Tuning a minibinder against a Mut7-C RNase domain-containing protein

The target, a Mut7-C RNase domain-containing protein from Syntrophobacteraceae: METRARFFVDRMLGKVAKYLRILGYDACYGSIETTSQVQALRKEGYIVITGNTRWRHVPGVFYCEATRWHEQCQKLVNAGLVRLEEIDPFSRCLRCNRALEDVAREEVAGRVPEFVYATAPSFSRCPVCGRVYWPGSHLDKMTENFQQIMGWNLEDAGKRRKA

The starting design, a 67-residue minibinder: SLAERLLRLGRAFPEDFERRERRGRRRDDDDDDDDDDDDDEYDNYLMQGAIFFIFYLFLKKRLQQQQ

The site is largely hydrophobic. Binder helix 3 lies against target Y19, I22, L23, V77, L84, F90, M142 and F146, while helix 1 reaches target W69, H70 and I149. An acidic binder loop passes target R131. All effects on binding described here come from computed structures, not from experiments. Each trial is compared with the parent, meaning the best design up to that point, and edits are always to the binder.

Trial 1 is L57D+L59Y, which is predicted to bind far more weakly. In the parent, L57 rests against target C73, Q74 and V77, while L59 only grazes target F146. The variant has no reliable pose. Burying a carboxylate in place of leucine is the likely problem, though the tyrosine may contribute.

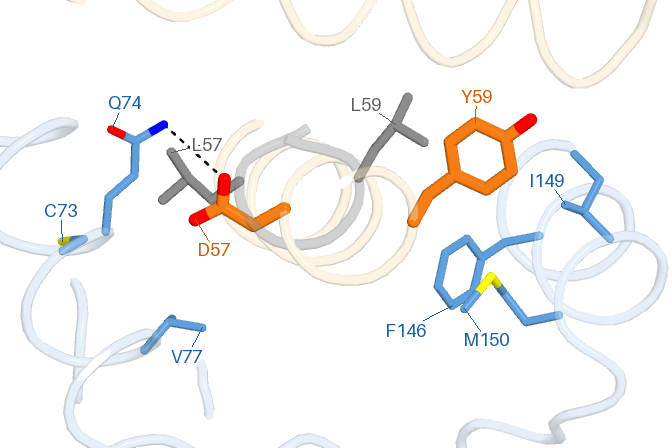
L57D+L59Y near target C73, Q74, V77 and F146, with old side chains in gray, new ones in orange and target residues in blue. Here and below, any dashes link polar atoms that lie close in one sampled model; the text follows the consensus of the predictions, so the two can differ.

Trial 2 makes N44L+F58V, and computed binding goes down sharply. N44 hydrogen bonds to the backbone of target V132 and W134, and F58 nestles among target V77, V82, R83, L84 and F146. The variant cannot be placed with confidence, but leucine's side chain cannot make those bonds and valine fills much less space than phenylalanine, so either edit could be responsible.

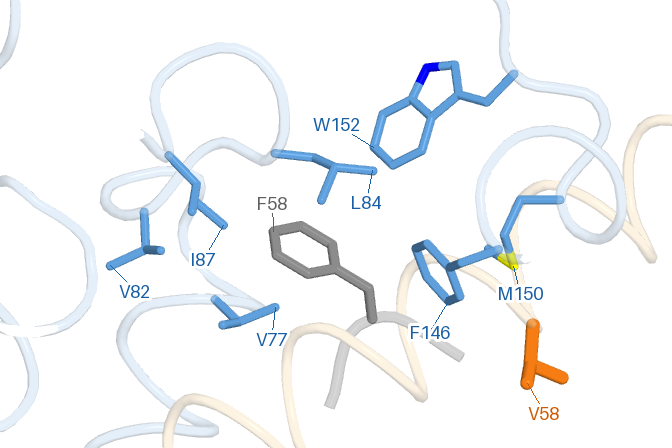
F58V laid onto the parent's pose, among target V77, V82, L84 and F146.

Trial 3, E18D+D33G, is expected to help. D18 keeps the hydrogen bond to target W69 and adds a salt bridge to target K15, perhaps because the shorter side chain positions its charge better. Binder K60 also picks up target Q74. Position 33 has no lasting contact either way, although an indirect effect is possible. Both edits enter the parent.

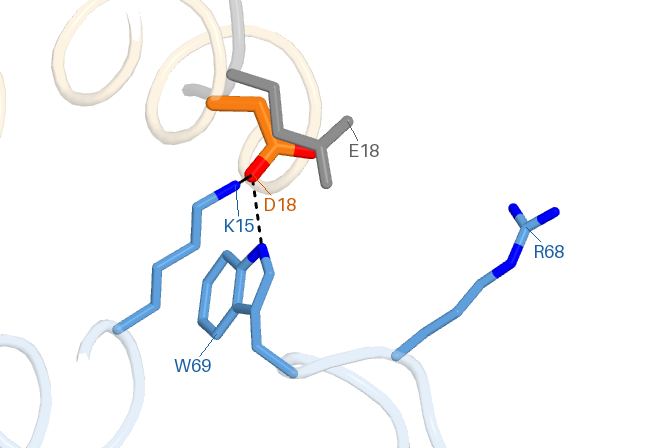
E18D beside target K15, R68 and W69.

With F52L+L59I in trial 4, predicted binding is reduced. L52 keeps target M142 and adds L139, while I59 keeps target I149 and adds F146. Elsewhere, binder F55 loses target L84 and binder K60 loses target Q74, so the local gains may come at a cost to the fit of the whole helix.

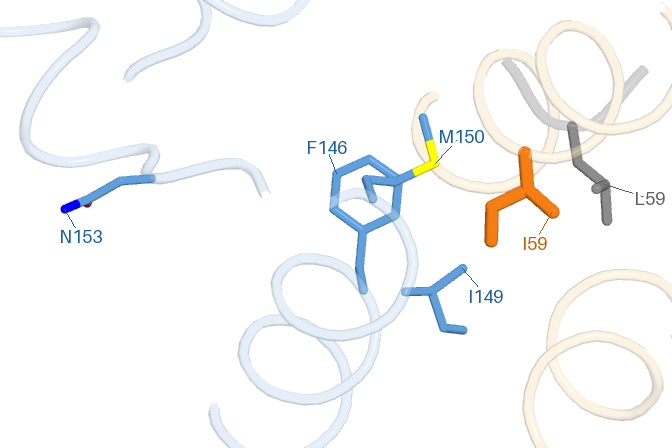
L59I with target F146, I149, M150 and N153.

Trial 5 introduces A50F+R62Y, and the design is predicted to bind more tightly. A50 touches only target Y19 and I22. F50 gives up a backbone hydrogen bond to Y19 but extends to target L23, W69 and C73, suggesting that the ring fills hydrophobic space that alanine leaves empty. Y62 keeps arginine's contact with target M150 but not with L154. Several surrounding contacts shift, and binder D18 loses its salt bridge. The pair is carried forward.

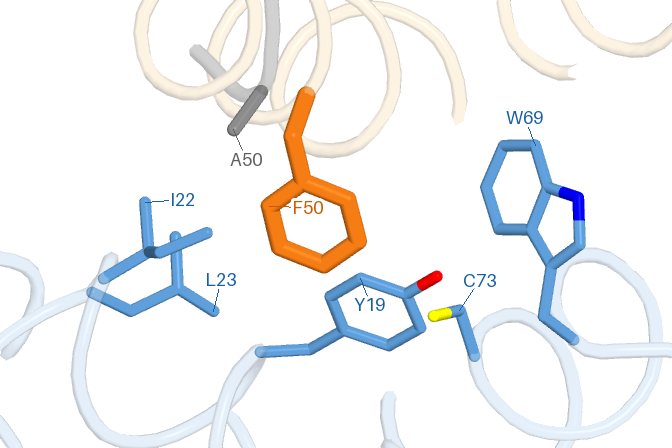
A50F among target Y19, I22, L23, W69 and C73.

Trial 6, D38N+K61Q, leaves predicted binding about the same, so the parent stays. Position 38 has no steady partner before or after. Q61 only brushes target V77 and N78, whereas K61 hydrogen bonds to the V77 backbone, which suggests that this bond adds little.

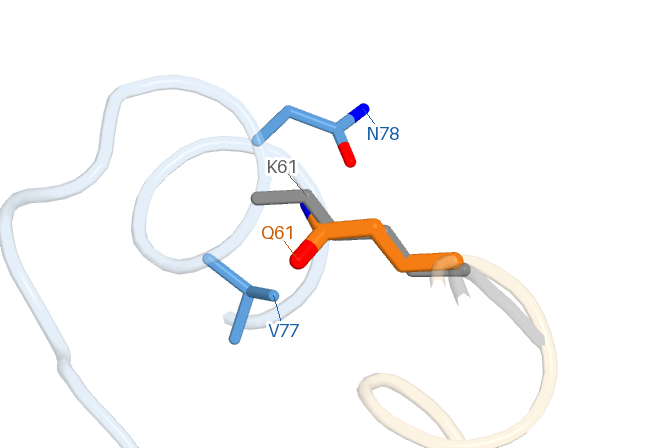
K61Q next to target V77 and N78.

Trial 7 is F50V+Y62L, which is expected to hurt badly. V50 retains target Y19 and I22 but no longer reaches L23, W69 or C73, while L62 still touches target M150. The contacts point to the missing ring at 50, though both positions have again changed together.

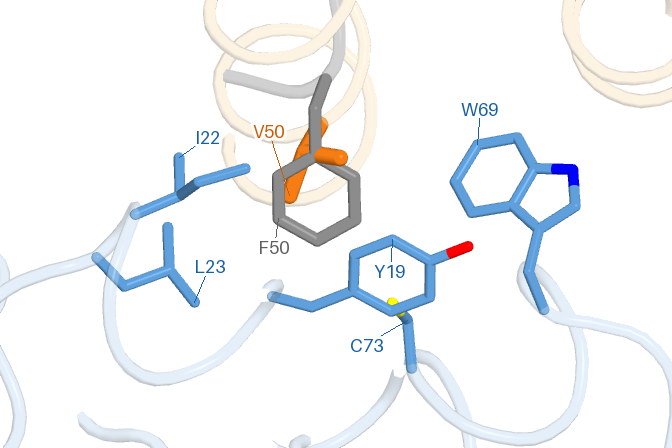
F50V with target Y19, I22, L23, W69 and C73.

In trial 8, F52Y+Y62F, computed binding goes down. Y52 stays on target M142 but trades F146 for L139, and binder Q48 loses its hydrogen bond to the target L139 backbone. F62 keeps target M150 and adds N153. One ring gains a hydroxyl in a greasy spot and the other loses one, and their effects cannot be separated.

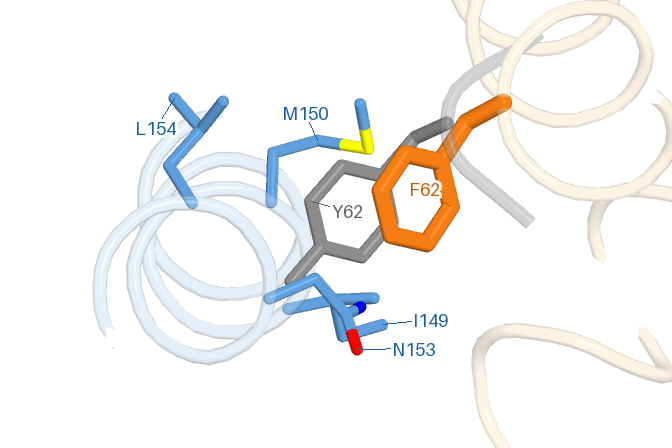
Y62F near target I149, M150, N153 and L154.

Trial 9, D43A+I51V, is predicted to be harmless but no improvement, and is not kept. Position 43 hardly reaches target R131 as either residue. V51 holds on to target P89 and M142 while losing I22, so a slightly smaller branched side chain appears to be tolerated.

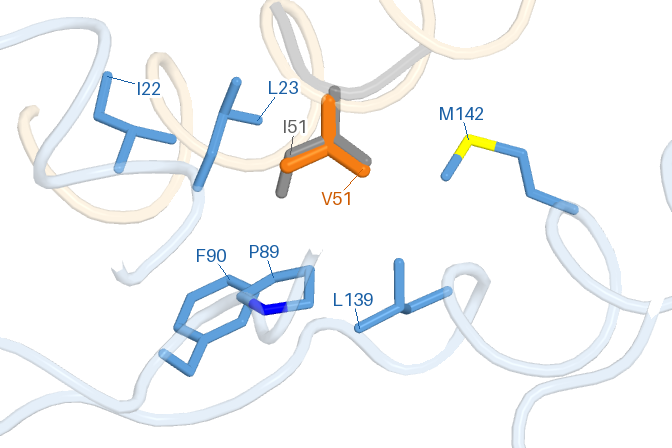
I51V among target I22, P89, F90 and M142.

Trial 10 tests P14N+E41Q, and predicted binding is reduced. N14 touches target W69 instead of H70, and Q41 skims target R131 where E41 has no stable contact. Binder Q48 loses contacts with target G136 and L139, and binder I51 loses target M142, although other contacts form. A small polar residue may be a poor match for the aromatic surface by position 14, but the contacts give no clear cause.

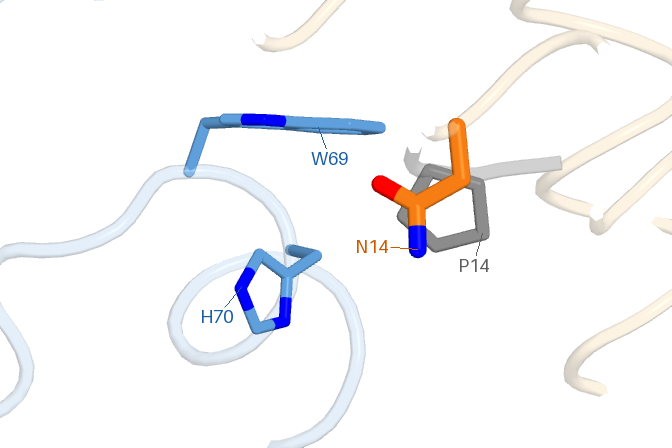
P14N beside target W69 and H70.

With I54N+Y62V in trial 11, the design is predicted to bind much more weakly. In the parent, I54 sits against target L23 and C73, and Y62 against target M150. No trustworthy pose emerges for the variant. An amide at 54 would probably shed water without finding good hydrogen-bond partners, and valine offers less surface at 62.

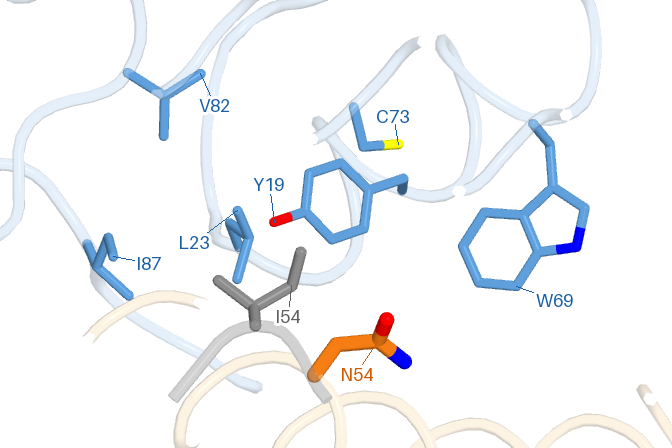
I54N among target Y19, L23, C73 and I87.

Trial 12, F17I+I51W, is predicted to be very harmful. I17 still contacts target W69. W51 keeps target P89 but swaps I22 and M142 for L23, I87 and L139, while binder N44 and Q48 both come off target F90. Since valine is tolerated at 51, a plausible reading is that tryptophan is too bulky and displaces its neighbours, though losing the ring at 17 may also matter.

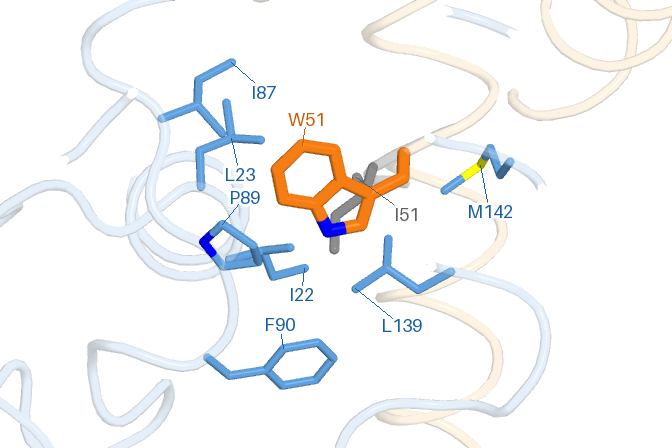
I51W with target I22, L23, I87, P89, F90 and L139.

Trial 13 makes Q48Y+L57A, and computed binding falls steeply. Y48 preserves the hydrogen bond to the backbone of target G136 but not the one to L139. A57 still meets target Q74 and V77 but falls short of C73, and binder F52 and L59 both lose target F146. Together with trial 1, this suggests that leucine's hydrophobic bulk matters at 57, although neither trial isolates it.

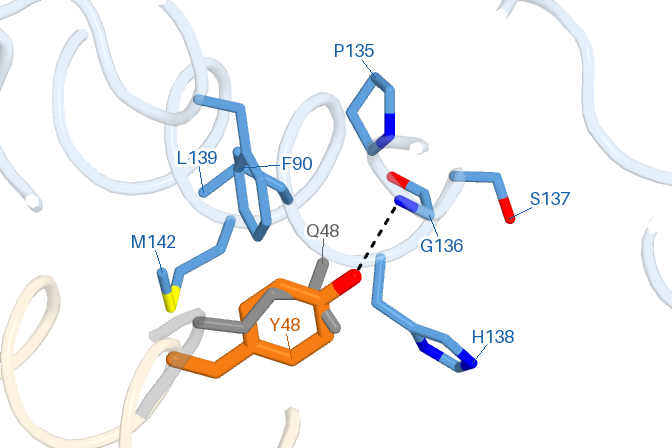
Q48Y near target F90, G136 and L139.

After D18N+D36S in trial 14, predicted binding is essentially unchanged, and the parent is retained. N18 hydrogen bonds to target W69 just as D18 does, and position 36 has no persistent contact. In this parent, the charge at 18 seems dispensable.

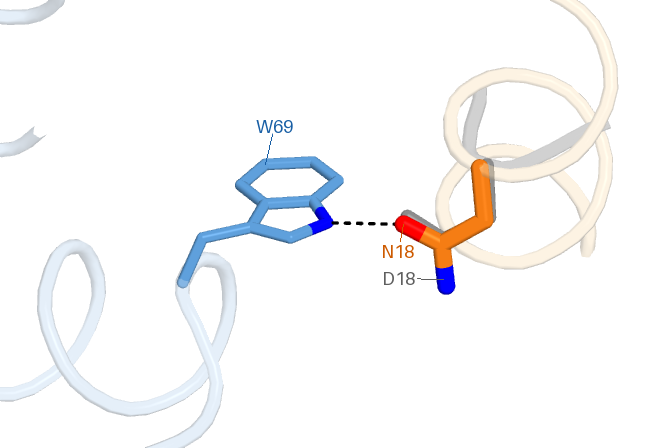
D18N beside target W69.

Trial 15 is P14M+D31P, and predicted binding is improved. Proline at 14 touches only target H70, whereas methionine spans W69 and H70. Asparagine reaches just one of them in trial 10, so a long nonpolar side chain may matter more than simply removing proline. Binder L9 gains target M142 and binder E21 hydrogen bonds to target Y19. Binder Q48 loses its bond to the target L139 backbone, which therefore looks nonessential. Position 31 makes no steady contact, though proline could stiffen its loop. This becomes the parent.

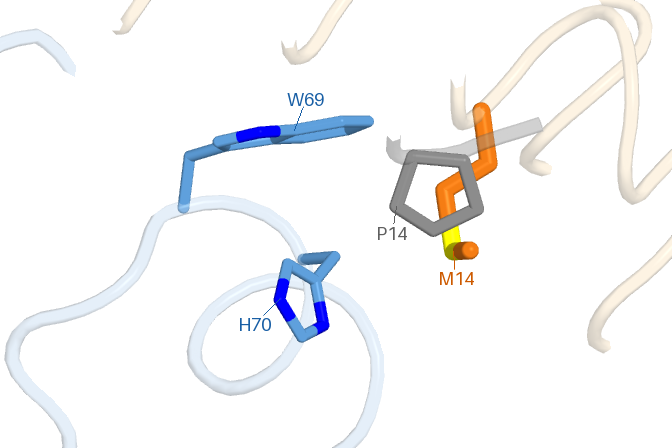
P14M beside target W69 and H70.

Trial 16, L6H+E41M, is expected to hurt. L6 lies on target N145 and F146, while H6 touches M142 instead, and binder L2, L9 and M14 each lose a contact. M41 gives up the salt bridge that E41 makes to target K15 in this parent. Poorer seating of helix 1 and the lost charge pair are both reasonable explanations.

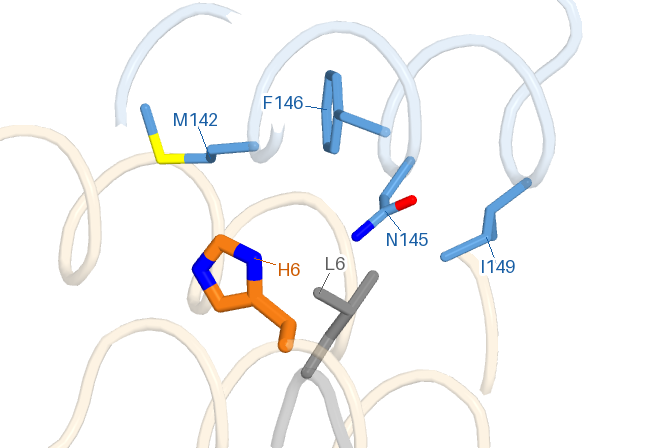
L6H near target M142, N145, F146 and I149.

With A3Y+F52I in trial 17, predicted binding is greatly reduced. A3 just reaches target I149, and Y3 finds no stable partner. I52 keeps target M142 but loses L139, while binder Q48, F55 and F58 lose target L139, I87 and M150 respectively. Replacing a flat ring with a beta-branched side chain may unsettle helix 3, though A3Y cannot be ruled out.

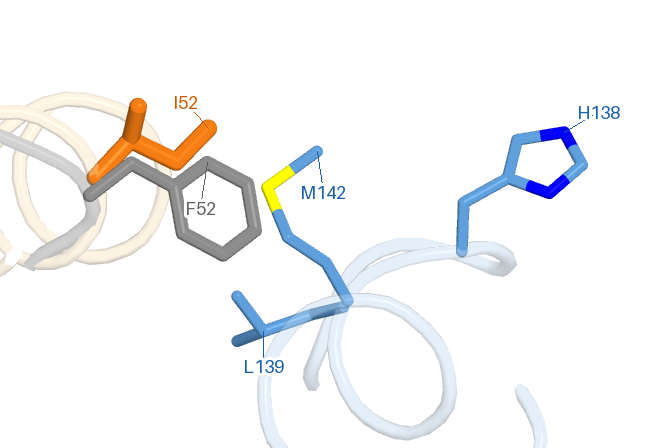
F52I with target H138, L139 and M142.

The best design overall comes from trial 15 and carries P14M+E18D+D31P+D33G+A50F+R62Y. Its interface is modelled with confidence, and it is predicted to bind far more tightly than the start.

Its sequence: SLAERLLRLGRAFMEDFDRRERRGRRRDDDPDGDDDDDDDEYDNYLMQGFIFFIFYLFLKKYLQQQQ

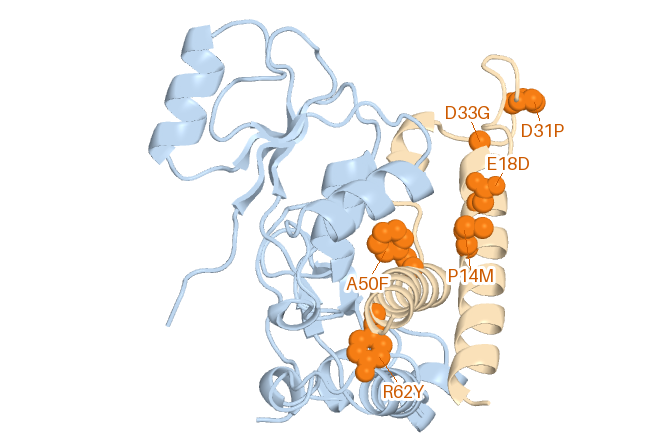
The whole final complex, with the target in pale blue, the binder in pale orange and side chains that differ from the start as orange spheres.

For this target, the predictions favor a closely fitted hydrophobic face on binder helix 3. That means a large ring at 50 reaching target L23, W69 and C73, aliphatic side chains like I54 and L57 beside it, and phenylalanine at 58 against target V77, V82 and L84. Position 51 accepts isoleucine or valine. Every variant replacing binder F52 or Y62 is predicted to bind more weakly, and binder M47 and F55 make broad contacts but are never varied. Because all edits come in pairs, these individual preferences remain inferences.

Around that core, the predictions favor nonpolar side chains at binder 6 and 14, a hydrogen-bonding group at 18 for target W69, amides at 44 and 48 for the target backbone, and acids at 40 and 41 facing target R95, R131 and K15. The charges at binder 36, 38, 43 and 61 appear to matter little. The changes to avoid, as modelled, are polar or charged groups at 54 and 57, small side chains at 50, 57 and 58, and anything as large as tryptophan at 51.